The target was a DUF4177 domain-containing protein from Desulfobulbaceae.

Target sequence: MTPQPYHPAEFRDLLIPSELDWVRDKSMVVKTDSFAGGVLYFSGRVEVNSLTDYFITSMRNSGWKLVGSVKYRDVLMAFNKPYKTATIVISEAEMGRRANVSIYITEEIAKEKGSQLEDATPQPRPFSF

Starting minibinder sequence: SEEERIRVNVAFLASDLVKRPGLEKPTLTYGGKSTIVPFPEDPTEDEIAENLTEGVQWLKENQ

Predicted structure:
Amino acid sequence: MTPQPYHPAEFRDLLIPSELDWVRDKSMVVKTDSFAGGVLYFSGRVEVNSLTDYFITSMRNSGWKLVGSVKYRDVLMAFNKPYKTATIVISEAEMGRRANVSIYITEEIAKEKGSQLEDATPQPRPFSF
Amino acid sequence: SEEERIRVNVAFLASDLVKRPGLEKPTLTYGGKSTIVPFPEDPTEDEIAENLTEGVQWLKENQ
């Protein structure tokens, strides 16, 4: 069984590695018709350097541009792409055996122009099983 | 602390939201639960932050 990376909530341009668990009870999202933004928290048994290399590669593959980074005690990486920004902060925990990740993300949601509406997208599917 | 984390996160979101015209039907999600947080017309950043903070407290109490 091979765990797969996942997207947190509606942020499809973020691909979180399976080693990180999404900490939903600490995470916050605000959405309007034209905007979605959030502060997302993750934690897992993975080394900071491995996560740093992962996010540099995965964000680039998703079309993000790294626009700045700082490596002091924590790793901070800032990315942007058209109409979107993301800042990823990676902290060491448990003497390096775990990492905590914070992602600050904003995106503009393009609204369809014009008065005609497409048919409704498929509704969320009920659980199988 | 959780309270300090909420304050910082609300401040981050409010600082971006205040730049956006026409905040329509804002939905706040915290801890996997959601509510609508109304804002007055042309809200200040502080008004956005206050209302988001109230929304977070409501969601915590109505688990």

Every structure and outcome here came from computational prediction, and none was measured in an experiment.

The first mutant of the binder, Ile6Phe with Tyr30His, was computed to be unfavorable against the starting design, which remained the current lead. Phe6, in the first helix, reached target Met28, which Ile6 had only grazed. His30, on the first strand, gave up tyrosine's contact with Met28 and hydrogen-bonded to the backbone of target Asp25 and Ser27. Binder Asn9 also lost Met28, so the new contacts may not have repaid the disturbance around that methionine.

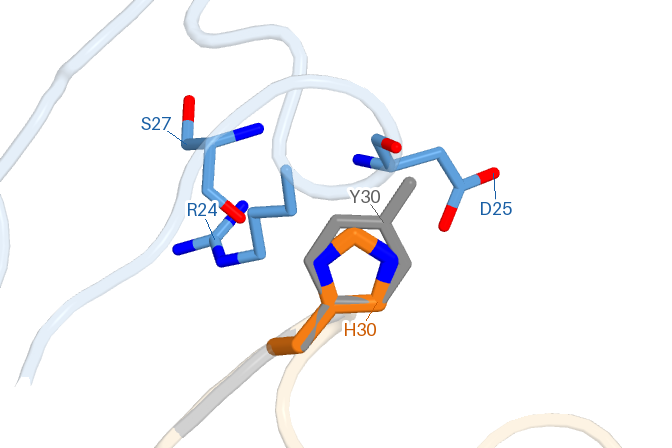
Tyr30His near target Arg24, Asp25 and Ser27, with the old binder laid onto the new pose (old side chain gray, new one orange, target residues blue). Each close-up shows one of several predicted models, with close polar atoms joined by dashes; the text goes by what most predictions agree on, which may be fewer bonds.

Arg5His with Leu28Ala was computed to be strongly unfavorable. His5 stayed against target Lys26 and Tyr41 and added a hydrogen bond to the Lys26 backbone. On the binder's first strand, Ala28 no longer reached target Met28 as leucine had. Lost hydrophobic packing was a plausible cause, though the substitutions were not tested separately.

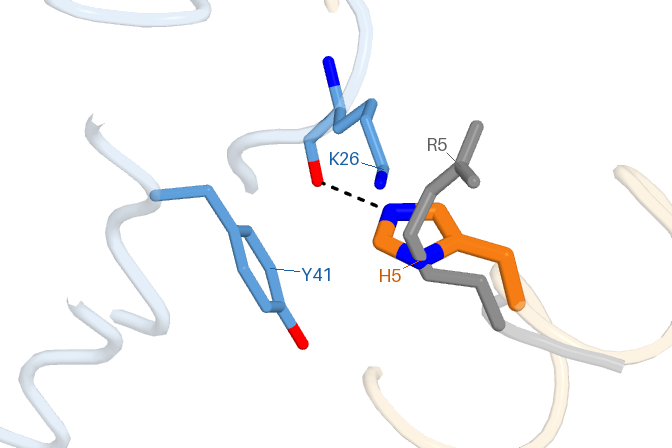
Arg5His beside target Lys26 and Tyr41, with the old binder laid onto the new pose.

Arg5Glu with Arg20Lys came out neutral in the computation and was not kept. Glu5 turned a like-charge pairing with target Lys26 into a salt bridge but lost contact with target Tyr41, possibly an even trade. Lys20, in the loop after the first helix, preserved arginine's contact with target Phe35 and its salt bridge to target Glu108.

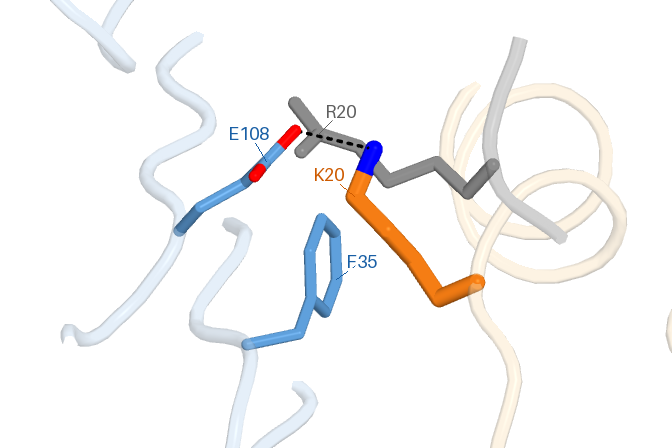
Arg20Lys beside target Phe35 and Glu108.

Leu17Glu, Pro26Ser and Tyr30Trp together were computed to be strongly unfavorable. Leu17, in the first helix, had rested against target Val30 and Phe35, whereas Glu17 found no stable partner. Ser26 stayed at the interface's margin, and Trp30 still touched target Met28. A carboxylate suits a nonpolar patch poorly, which made position 17 the likeliest source of the loss.

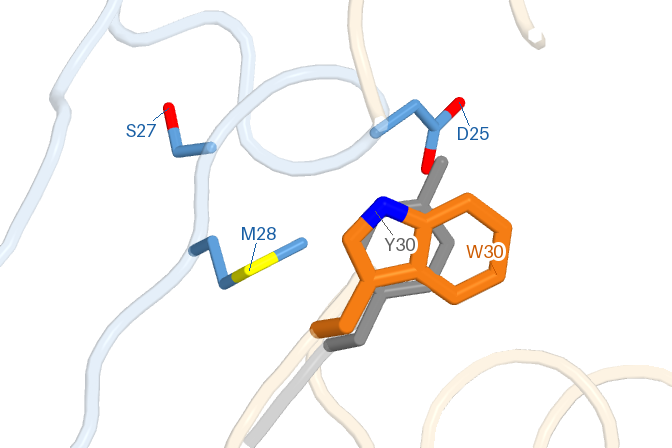
Tyr30Trp near target Asp25, Ser27 and Met28, with the old binder laid onto the new pose.

The computed effect of Asn9Ile with Tyr30Phe was unfavorable. Ile9, in the first helix, kept asparagine's contacts with target Met28, Val39 and Tyr41 but could not hydrogen-bond to Tyr41. Phe30 still met Met28 without its hydroxyl. Making both positions more hydrophobic brought no new partners, and the contacts did not establish which substitution hurt.

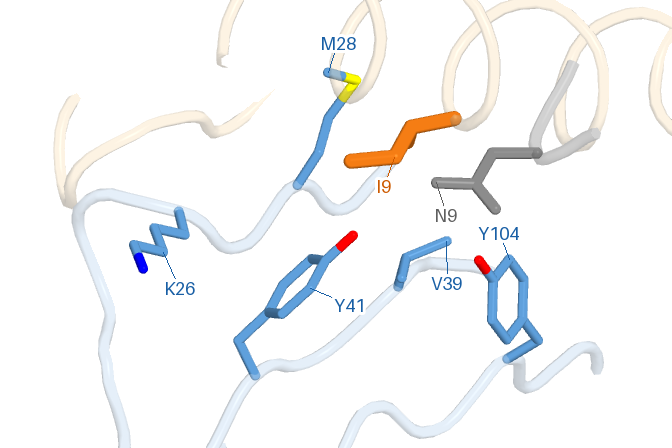
Asn9Ile among target Lys26, Met28, Val39, Tyr41 and Tyr104.

A mutant combining Leu13Met, Leu17Val and Arg20Lys was computed to be strongly unfavorable. Binder Leu13 had spanned target Met28, Val30, Gly37 and Gly38; methionine kept all but Met28. The shorter Val17 retained target Phe35 but lost Val30, and Lys20 this time formed no salt bridge to target Glu108. The two leucines appeared to fill this hydrophobic surface better than their replacements.

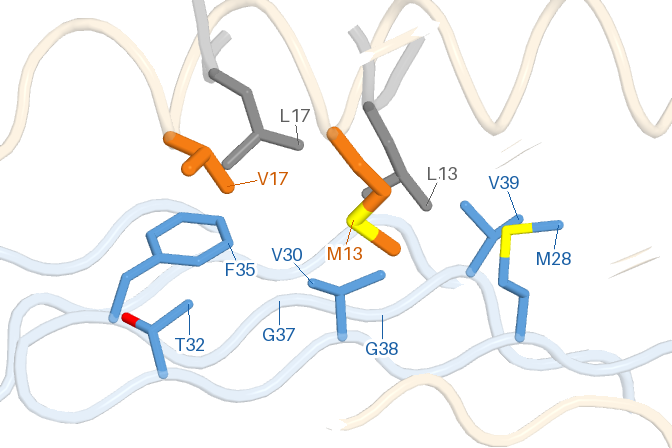
Leu13Met and Leu17Val against target Met28, Val30, Thr32, Phe35, Gly37, Gly38 and Val39.

For Arg5Ala, Glu24Asn and Gly31Tyr, the computed result was strongly unfavorable. The mutant could not be placed reliably on the target, so its contacts could not be interpreted. In the current lead, Arg5 had touched target Lys26 and Tyr41, Glu24 had paired with target Lys111, and Gly31 had made a backbone hydrogen bond to target Arg24. A tyrosine might have strained or crowded the glycine's loop, but that remained conjecture.

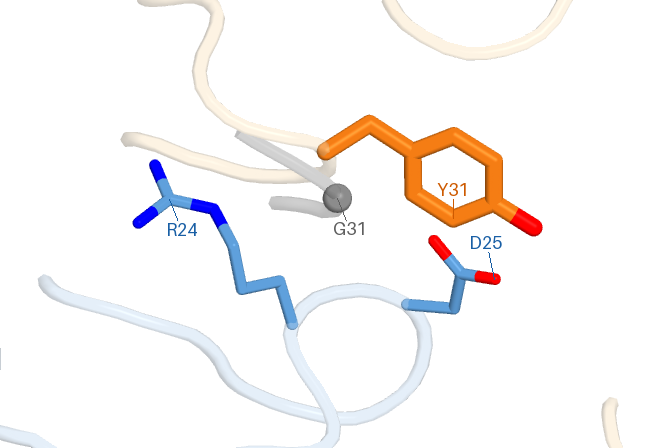
Gly31Tyr with target Arg24 and Asp25.

Leu17Tyr with Glu24Asp was computed to be strongly unfavorable. Tyr17 stayed on target Phe35 but exchanged target Val30 for Thr32, suggesting that the ring sat differently from leucine. The shorter Asp24, in a binder loop, lost both the salt bridge to target Lys111 and the like-charge approach to target Asp33.

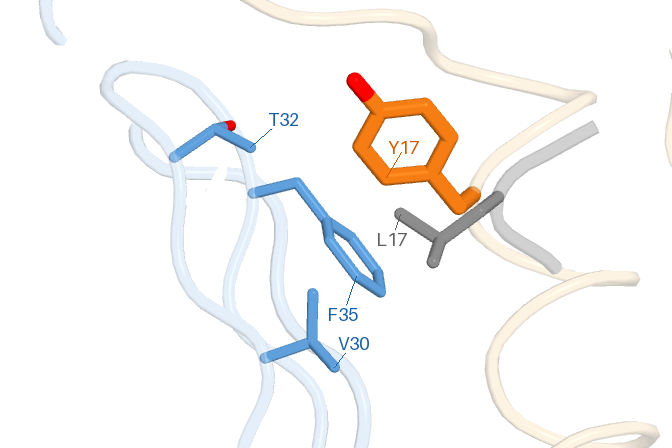
Leu17Tyr beside target Val30, Thr32 and Phe35.

Glu24Ser, Lys25Ser and Thr29Ile together made no appreciable computed difference and were not kept. Neither serine engaged the target consistently, so the salt bridge from binder position 24 looked dispensable. Ile29 retained the backbone hydrogen bond to target Val29 and added side-chain contact with it. Strand pairing relies on main-chain atoms, which probably explained the tolerance for another β-branched residue.

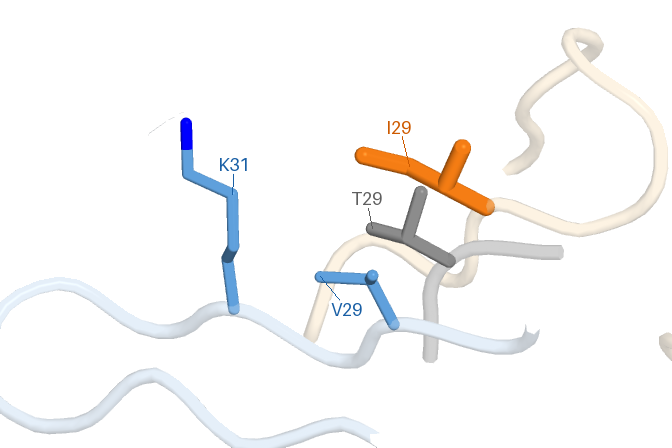
Thr29Ile beside target Val29 and Lys31.

Arg20Glu with Lys25Ser was computed to be favorable, and this mutant became the current lead. Glu20 kept the contact with target Phe35 but replaced the salt bridge to target Glu108 with a like-charge pairing. Ser25 lost lysine's faint contact with target Lys31, while binder Pro26 gained target Val30 and binder Val56 lost target Met28. These changes did not explain the gain, though they suggested that the Glu108 salt bridge was unnecessary.

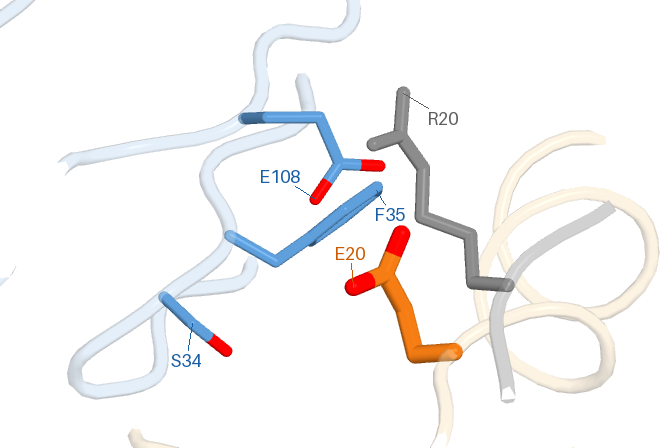
Arg20Glu near target Ser34, Phe35 and Glu108.

Glu54Lys with Trp58Phe was computed to be neutral, leaving the current lead in place. Neither position, both in the binder's second helix, held a persistent target contact before or after. That fitted the tolerance for a charge reversal and a smaller ring, although binder Leu52 did lose its contact with target Val30.

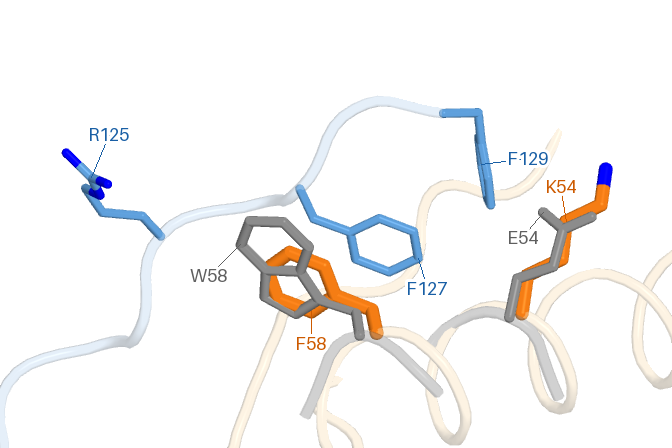
Glu54Lys and Trp58Phe with target Arg125, Phe127 and Phe129.

The combination of Arg5Ile, Asn9Thr and Trp58Phe was computed to be strongly unfavorable. Ile5 touched target Tyr41 but no longer target Lys26. Thr9 kept target Met28 and Val39 and lost the hydrogen bond to Tyr41. Phe58 remained uninvolved and had just been tolerated, which pointed toward the first helix. Both new residues there were β-branched, a shape that helices accommodate poorly.

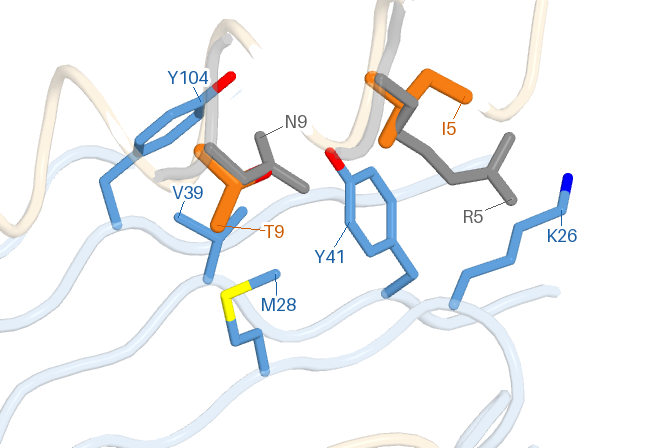
Asn9Thr and Arg5Ile among target Lys26, Met28, Val39, Tyr41 and Tyr104.

Leu17Trp, Thr29Ile and Ser34Met gave a strongly unfavorable computed result. Trp17 kept target Val30 and Phe35 and added Thr32. Ile29 behaved as it had in the earlier neutral mutant, and position 34, on the binder's second strand, had no lasting contact as either residue. Suspicion therefore fell on the indole, which touched more of the target but may have been too bulky to seat well.

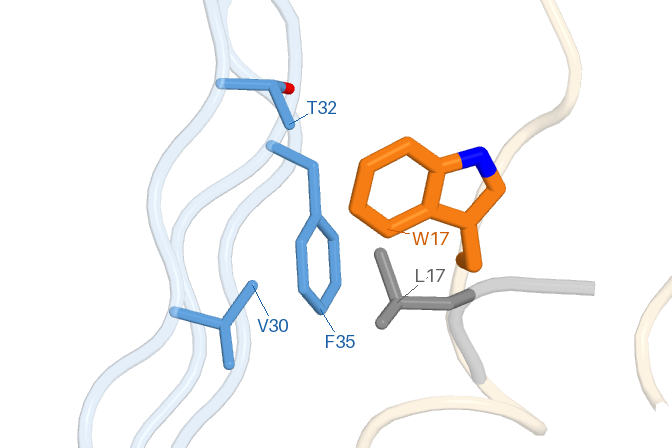
Leu17Trp against target Val30, Thr32 and Phe35.

Arg5Glu with Asp16Asn was computed to be favorable, and both were carried into the current lead. Glu5 again formed a salt bridge to target Lys26. Asn16, in the first helix, kept aspartate's contacts with target Phe35 and Thr106, and a neutral amide may have been easier to bury there. Binder Tyr30 gained Lys26 and binder Val56 regained target Met28, while binder Pro26 and Leu28 lost their target contacts. Arg5Glu had earlier appeared in a neutral pair, so the credit could not be assigned.

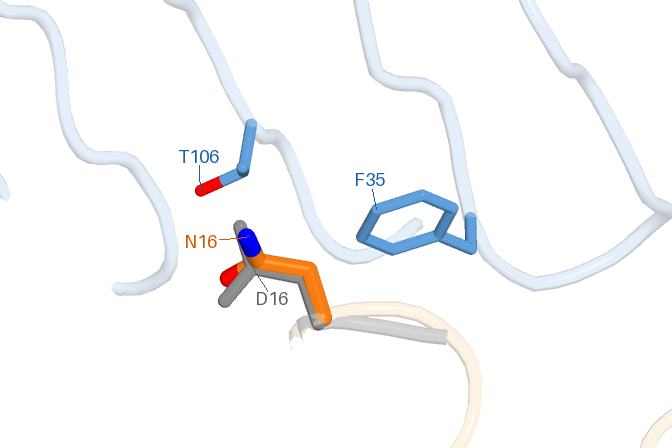
Asp16Asn beside target Phe35 and Thr106.

Phe12Met with Glu24Asp was unfavorable by computation. Phe12, in the first helix, had covered target Val39, Tyr104 and Thr106, whereas methionine reached only Tyr104, and binder Leu13 lost target Gly38. Asp24 stayed near target Asp33, as glutamate had. Losing the broad aromatic face seemed the more likely cause.

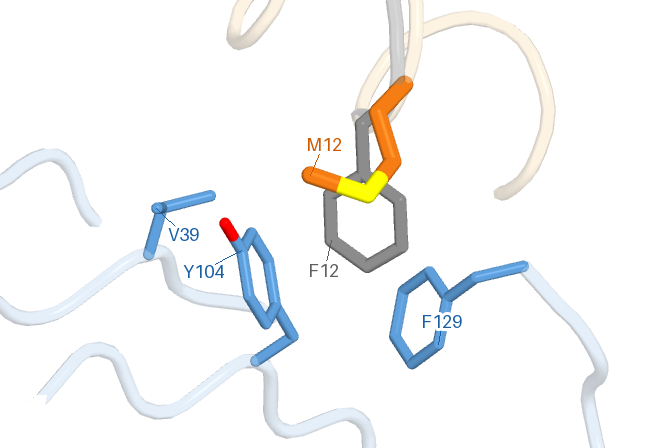
Phe12Met near target Val39, Tyr104 and Phe129, with the old binder laid onto the new pose.

Val10Ile, Leu17Tyr and Gly32Ser were together computed to be unfavorable. Ile10 kept valine's contact with target Met28, and Ser32 lost glycine's glancing contact with target Arg24. Tyr17 touched target Val30, Thr32 and Phe35, but binder Asn16 and Glu20 both lost Phe35 as binder Val18 gained it. The larger ring may have shifted how the end of the helix met the target.

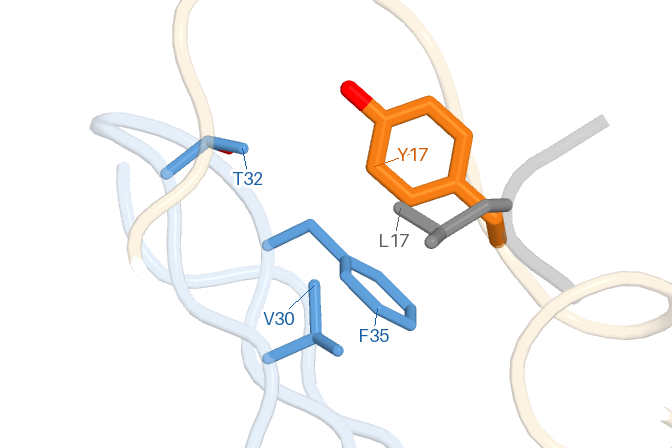
Leu17Tyr among target Val30, Thr32 and Phe35.

Asn9Ser, Ser25Asn and Pro26Ala were computed to be favorable as a set and became the current lead. Ser9 kept target Met28 and Val39 without the hydrogen bond to target Tyr41. That bond was thus dispensable, and the earlier isoleucine and threonine may instead have suffered from their branching. Asn25 and Ala26 only brushed the target. Elsewhere, binder Glu20 gained a hydrogen bond to target Ser34, binder Leu28 recovered Met28, and binder Gly31 added a backbone hydrogen bond to target Ser27. The binder may have settled more closely, though no single substitution could be credited.

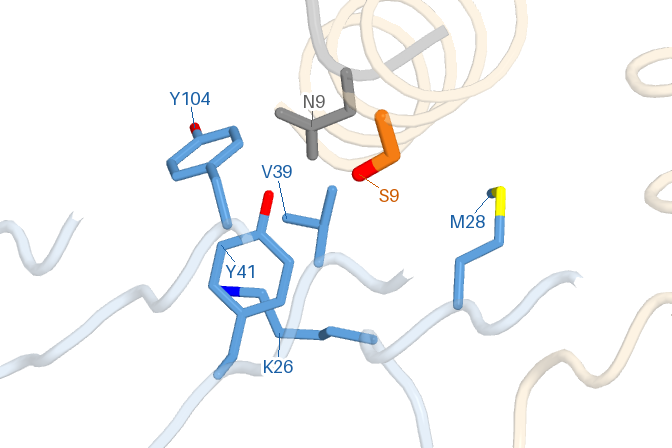
Asn9Ser among target Lys26, Met28, Val39, Tyr41 and Tyr104.

Phe12Leu, Ala26Ser and Tyr30Trp were computed to be unfavorable. Like methionine, Leu12 held target Tyr104 but lost target Val39 and Thr106. Ser26 remained peripheral. Trp30 kept target Met28 but lost target Lys26, and binder Gly31 lost its backbone hydrogen bonds to target Arg24 and Ser27. Either the smaller residue at 12 or the larger ring at 30 could have been responsible.

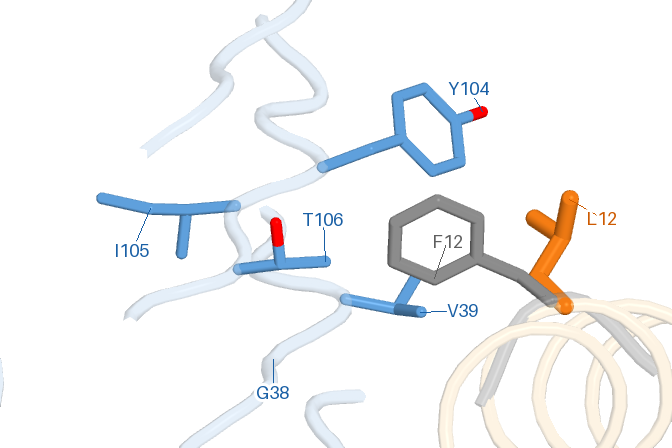
Phe12Leu near target Gly38, Val39, Tyr104, Ile105 and Thr106.

The best design overall carried Arg5Glu, Asn9Ser, Asp16Asn, Arg20Glu, Lys25Asn and Pro26Ala. It was computed to be far more favorable than the start, with a confidently predicted interface.

Final minibinder sequence: SEEEEIRVSVAFLASNLVKEPGLENATLTYGGKSTIVPFPEDPTEDEIAENLTEGVQWLKENQ

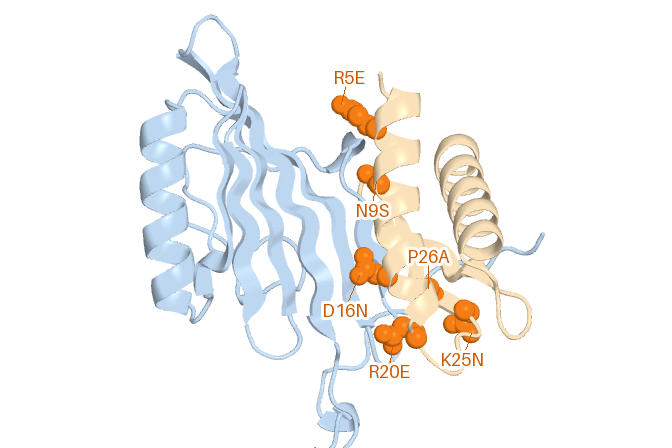
The final complex, with the target pale blue, the binder pale orange and the side chains that differ from the start as orange spheres.

The predictions favored a helix laid over the target's hydrophobic strand surface, with a binder strand paired alongside. Binder Phe12 covered target Val39, Tyr104 and Thr106; Leu13 covered target Met28, Val30, Gly37 and Gly38; and Leu17 met target Val30 and Phe35. Binder Val10, Leu28, Tyr30 and Val56 gathered around target Met28, while binder Thr27, Thr29 and Gly31 supplied backbone hydrogen bonds. The final model also placed the binder's second strand and helix against the target's tail, notably Phe127 and Phe129, but those contacts were not traced to any substitution.

Around that core, the predictions favored glutamate at binder position 5 opposite target Lys26, a small unbranched residue at 9, a neutral amide at 16 and glutamate at 20 near target Ser34. Salt bridges to target Glu108 and Lys111 appeared optional. The changes to avoid were nonaromatic residues at 12, charged, shorter or aromatic replacements for Leu17, β-branching at 5 and 9, and replacement of Leu13, Leu28, Tyr30 or Gly31. Every mutant changed several residues at once, so these preferences remained inferences, best supported at positions 12, 17 and 30, where different replacements repeatedly accompanied unfavorable predictions.